The target was a DUF2116 family Zn-ribbon domain-containing protein from Pedobacter, possibly just one domain of it.

Target sequence: MGNCLDCGKKLSGRLDKKFCDDYCRGHYNNELNKNKNTALKEINSILKKNAAILQKLEEKGVTKLTQQMLIVAGFDFNFFTHQLSGQAGEVYNCCYNYGYCFVTENELVLKVIGDRNKF

Starting antibody Fv, numbered sequentially along each chain: VH: EVQLLESGGGVVQPGGSLRLSCAASGFDISNYAMNWVRQAPGRGLEWVSAISGSGGSTYYADSVKGRFTISRDNSKNTLYLQMNSLRAEDTAVYYCAKDKKAFYGSYFSGSLSYWGQGTLVTVSS VL: DIVMTQSPLSLPVTPGEPASISCRSSQSLDVFDISNGLDWYLQKPGQSPQLLIYLASDRASGVPDRFSGSGSGTDFTLKISRVEAEDVGVYYCMQKLLTPVTFGQGTRLEIK

The site combined hydrophobic helical residues (L57, M69, I71, V72, A73) with polar neighbors (K60, Q67, Q68) and a loop spanning D76 to N78. The binder met it mainly through CDR-H3 and CDR-L1. All structures and binding effects here were computed, not measured.

## Variant 1: three glycines

Swapping heavy F to G at position 108, heavy S to G at 109 and light S to G at 35 was predicted to be unfavorable. Heavy 108 lost its packing and backbone hydrogen bond with target Q68, and light 35 its bond to the V72 backbone. Heavy 109 kept its backbone bond to Q68. Lost contacts and floppier loops may both have mattered, and the start remained the baseline.

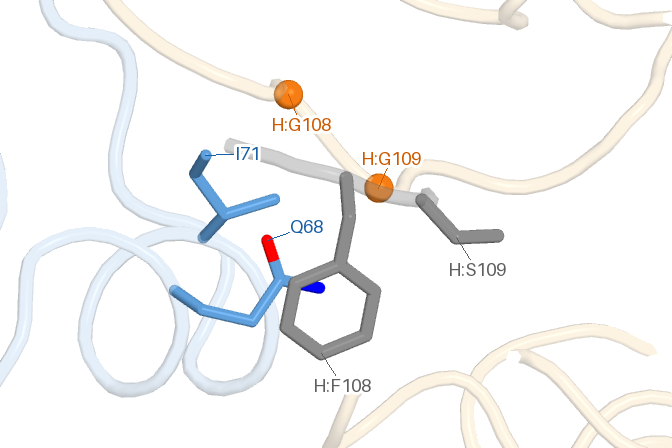
Heavy F to G at 108 and S to G at 109 near target Q68 and I71, with old side chains gray, new ones orange and target residues blue. Here and below, any dashes link polar atoms that lie close in one sampled model; the text goes by what most predictions agree on, which may be fewer bonds.

## Variant 2: aliphatic side chains

Against the baseline, heavy F to L at position 103, light I to L at 34 and light K to I at 96 likely won on predicted binding. Light 34 still packed against target K56, L57 and A73, and light 96 kept its contacts with Q68 and V72 while shedding a charge. Heavy 103 released I71 and F77, while heavy Y107 picked up Q67 and F77. Heavy K101 lost its salt bridge to D76. No swap could be credited alone, and all three entered the baseline.

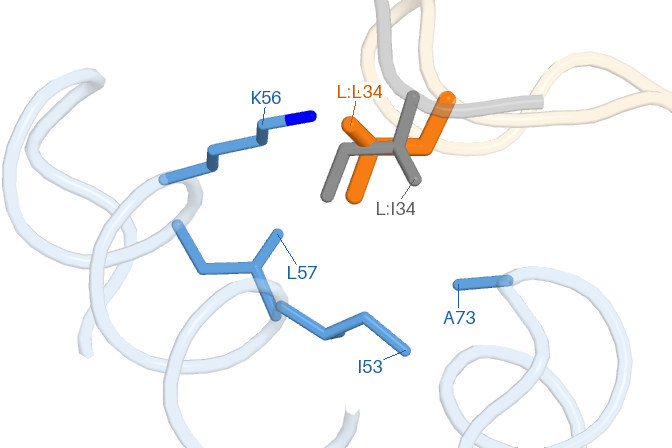
Light I to L at 34 beside target I53, K56, L57 and A73.

## Variant 3: CDR-L2

Light A to L at position 60 left predicted binding basically where it was. Neither residue made lasting contact with the target, so the extra hydrophobic bulk presumably had nothing to bury against. The baseline stood.

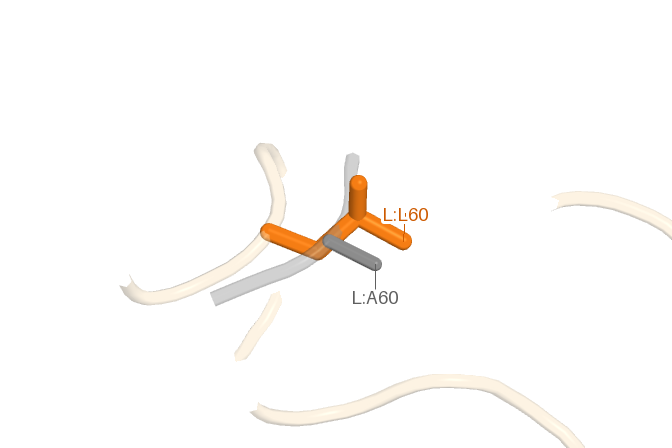
Light A to L at 60, with no target residue near enough to draw.

## Variant 4: CDR-H3 and CDR-L1

Swapping heavy Y to M at position 104, heavy S to K at 109 and light L to I at 34 was expected to leave a much weaker binder. Heavy Y104 had packed on target N78 and hydrogen-bonded to it through the backbone, whereas methionine only grazed it. The other two positions kept their contacts, making 104 a plausible but unisolated cause. The swaps were dropped.

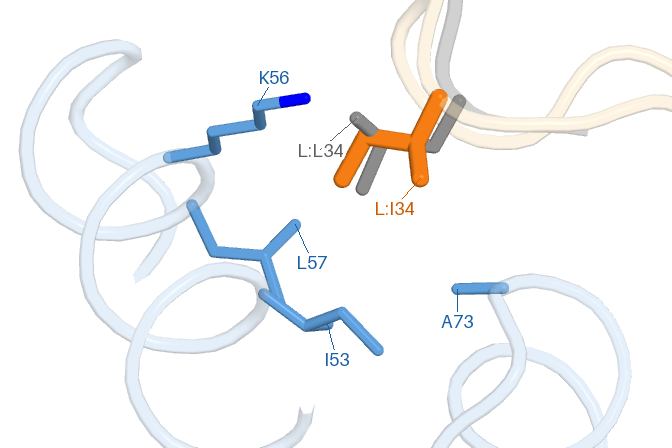
Light L to I at 34 against target I53, K56, L57 and A73.

## Variant 5: light 36

For light N to L at position 36, the computed verdict was strongly destabilizing for binding. The variant could not be placed reliably on the target and was discarded. The asparagine had only brushed target V72, so contacts did not explain this. Its amide may have helped shape CDR-L1.

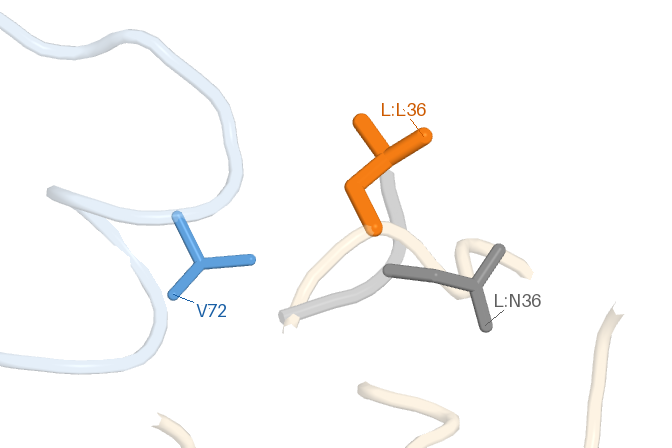
Light N to L at 36 near target V72, overlaid on the baseline's pose.

## Variant 6: heavy 104 and 106, light 37

Heavy Y to V at position 104, heavy S to E at 106 and light G to T at 37 sharply decreased binding, according to the structural model. No dependable pose emerged, and the baseline stayed. The swaps removed the ring that had packed on target N78, put an acid near E105 and added bulk near V72. Any of these could have been responsible.

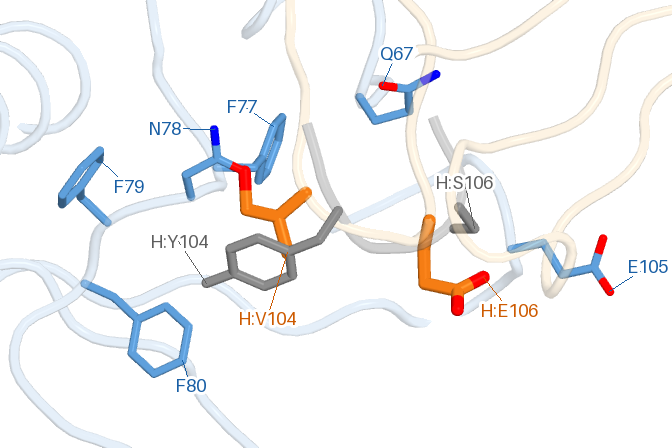
Heavy Y to V at 104 and S to E at 106 with target Q67, E105 and F77 through F80.

## Variant 7: heavy 110

Heavy G to Y at position 110 was predicted to be favorable. Glycine had made no stable contact, whereas tyrosine packed on target Q68, plausibly because a broad ring suits glutamine's flat amide. Heavy L103 also reached I71 and light L97 reached V72, although heavy S109 lost its backbone bond to Q68. This became the baseline.

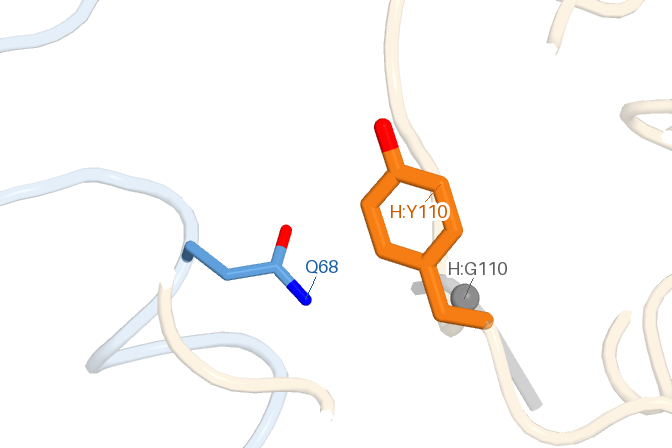
Heavy G to Y at 110 beside target Q68.

## Variant 8: heavy 106

Against the baseline, heavy S to N at position 106 likely tied on predicted binding. Both small polar residues merely skimmed target Q67, suggesting that this side chain contributed little. Serine stayed.

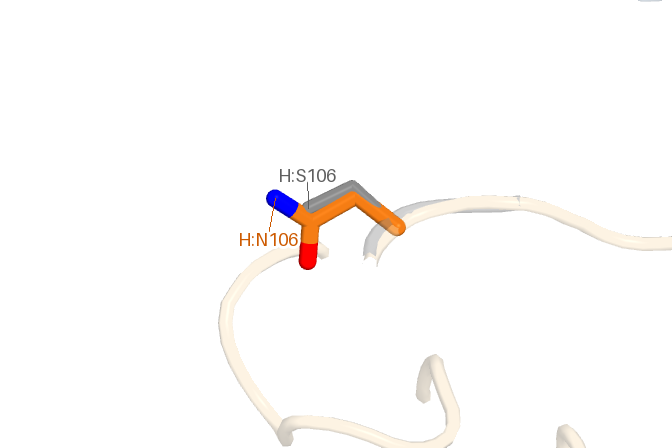
Heavy S to N at 106, with no target residue within drawing range.

## Variant 9: heavy 109

Heavy S to H at position 109 essentially did not move predicted binding. Serine had lightly touched target Q68 and I71. Histidine packed on I71, as heavy Y107 now did too, but the added contact brought no clear benefit and the swap was not kept.

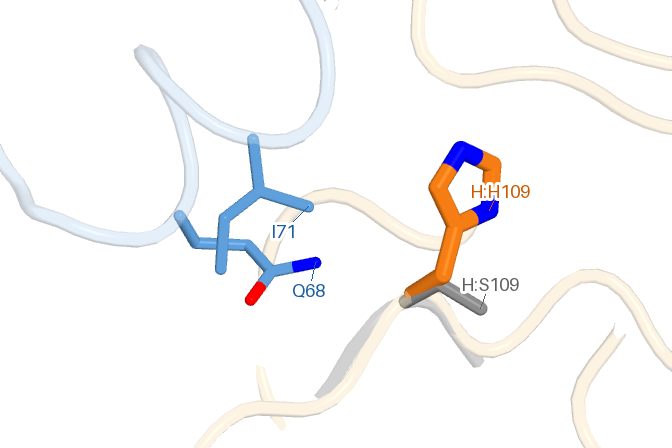
Heavy S to H at 109 near target Q68 and I71.

## Variant 10: heavy 110, light 34 and 37

Swapping heavy Y to V at position 110, light L to F at 34 and light G to N at 37 was expected to make a far weaker binder. Lacking a trustworthy pose, it was set aside. Valine removed the ring from target Q68, while the larger light-chain residues may have crowded L57, V72 and A73 or distorted their own loop.

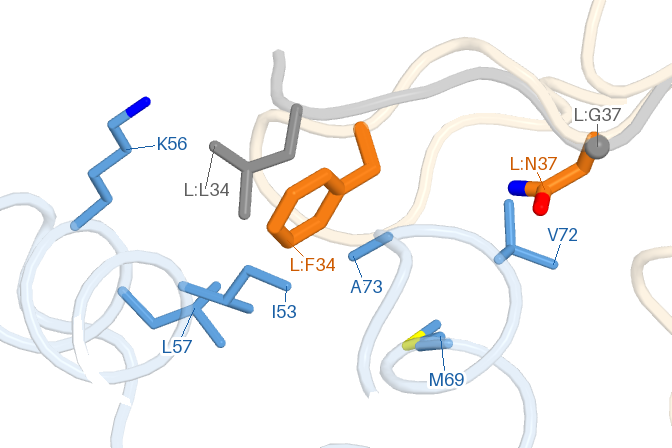
Light L to F at 34 and G to N at 37, overlaid on the baseline's pose near target K56, L57, V72 and A73.

## Variant 11: heavy 110, light 33 and 34

For heavy Y to K at position 110, light D to L at 33 and light L to I at 34, the modelled verdict was severely destabilizing for binding. The pose was uncertain, and the baseline held. Leucine could not replace light D33's salt bridge to target K60, and the ring against Q68 was gone, but the effects could not be separated.

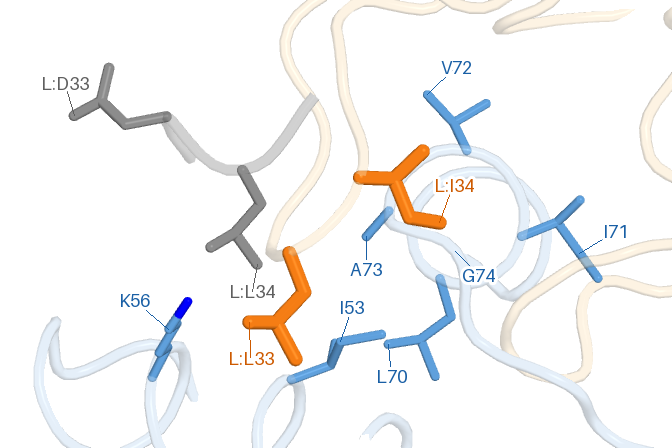
Light D to L at 33 and L to I at 34, superimposed on the baseline's pose near target I53, K56, V72 and A73.

## Variant 12: heavy 109 and 110, light 58

Heavy S to A at position 109, heavy Y to G at 110 and light D to N at 58 decreased binding in the model. Light 58 stayed clear of the target, and heavy 109 gave up only glancing contacts. Heavy 110 lost its packing on target Q68, and light L97 left M69 and V72. Undoing variant 7's swap was the likeliest cause, and the baseline was retained.

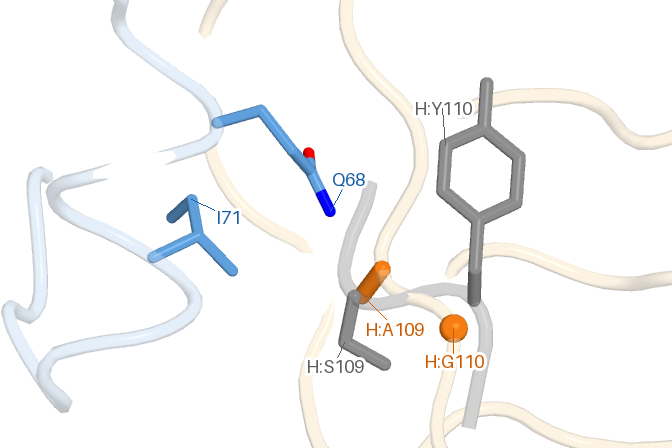
Heavy S to A at 109 and Y to G at 110 near target Q68 and I71.

## Variant 13: light 34

Light L to G at position 34 was predicted to be highly unfavorable. Packing against target K56, L57 and A73 vanished, and light S35 lost its bond to the V72 backbone. Light V31 and F32 found new contacts, apparently without compensating. Leucine stayed, having probably anchored the loop against the helices.

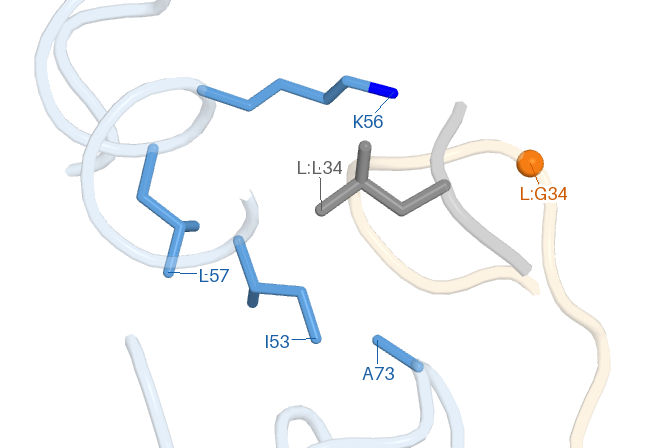
Light L to G at 34 facing target I53, K56, L57 and A73.

## Variant 14: CDR-L1 and CDR-L3

Against the baseline, light F to Y at position 32, S to G at 35 and L to Y at 98 likely came out ahead on predicted binding. Light Y32 kept packing on target L57 and V62 but left L65. Light G35 gave up the bond to V72, light Y98 grazed M69, and heavy S57 regained a hydrogen bond to E105. These contacts did not clearly explain the gain, though glycine at 35, also present in variant 1, was evidently tolerable here. All three swaps joined the baseline.

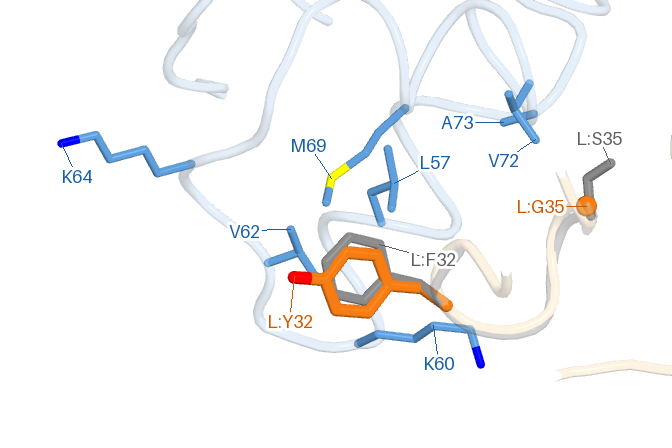
Light F to Y at 32 and S to G at 35 near target L57, K60, V62 and V72.

## Variant 15: heavy 107

Heavy Y to R at position 107 pushed predicted binding neither up nor down appreciably. Tyrosine had packed on target Q67, F77 and F102. Arginine hydrogen-bonded to Q67 and packed on I71 and F77, its long chain and flat tip apparently standing in for the ring. Tyrosine was kept.

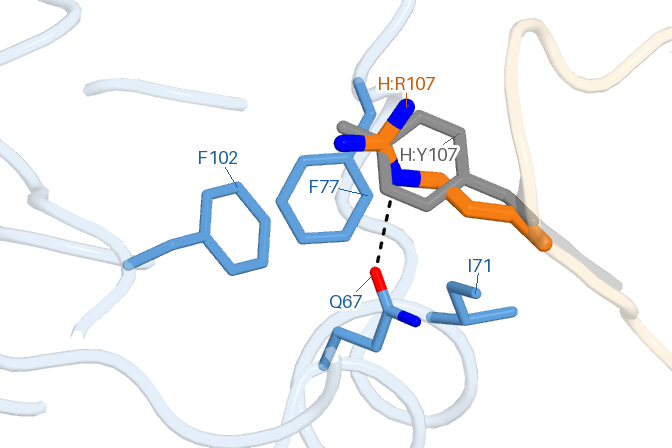
Heavy Y to R at 107 among target Q67, I71, F77 and F102.

## Variant 16: heavy 101, light 34 and 98

Swapping heavy K to E at position 101, light L to Y at 34 and light Y to N at 98 was expected to weaken the binder greatly. Heavy K101's salt bridge to target D76, present again in the baseline, was lost, and like charges may have repelled. Light Y34 added I53 to its contacts, light N98 brushed T66 instead of M69, and light I96 lost its backbone bond to Q68. Charge reversal was a reasonable suspect, though not tested alone. The baseline stood.

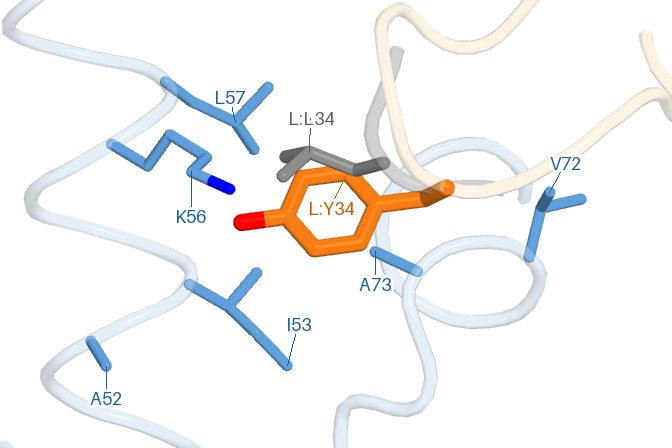
Light L to Y at 34 beside target I53, K56, L57 and A73.

## The resulting design

Variant 14, which included the swaps from variants 2 and 7, was the best overall. It was predicted to bind far better than the start, with a confidently modelled interface.

Final sequence: VH: EVQLLESGGGVVQPGGSLRLSCAASGFDISNYAMNWVRQAPGRGLEWVSAISGSGGSTYYADSVKGRFTISRDNSKNTLYLQMNSLRAEDTAVYYCAKDKKALYGSYFSYSLSYWGQGTLVTVSS VL: DIVMTQSPLSLPVTPGEPASISCRSSQSLDVYDLGNGLDWYLQKPGQSPQLLIYLASDRASGVPDRFSGSGSGTDFTLKISRVEAEDVGVYYCMQILYTPVTFGQGTRLEIK

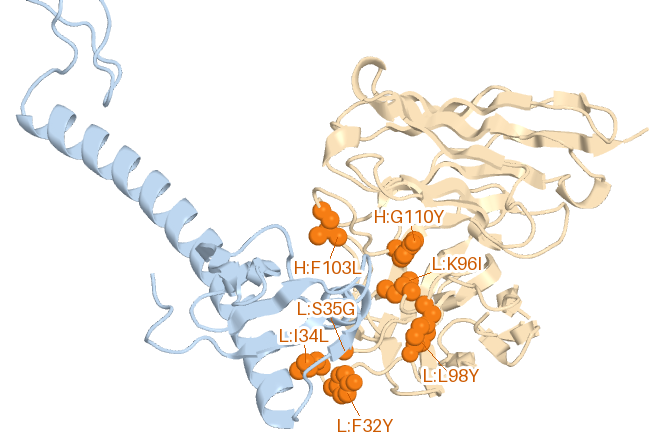
The final complex, with the target pale blue, the binder pale orange and side chains changed from the start as orange spheres.

## What the target wanted

The predictions favored leucine at light 34 against target K56, L57 and A73, tyrosine at heavy 110 against Q68, and asparagine at light 36, possibly for loop shape. Single swaps supported each. Around them, light V31, Y32, L55 and L97 covered the hydrophobic surface formed by target L57, V62, M69 and V72.

Evidence from combined swaps also favored tyrosine at heavy 104 against target N78, a positive charge at heavy 101 opposite D76, and an acid at light 33 opposite K60. Heavy 107 accepted tyrosine or arginine, while heavy 106, heavy 109 and light 60 tolerated their single swaps without gain.

The predictions argued against glycine at light 34 or heavy 110 and leucine at light 36. Aromatics at light 34, larger residues at light 37 and disrupted charge pairs also warranted caution, though they were only tried alongside other changes.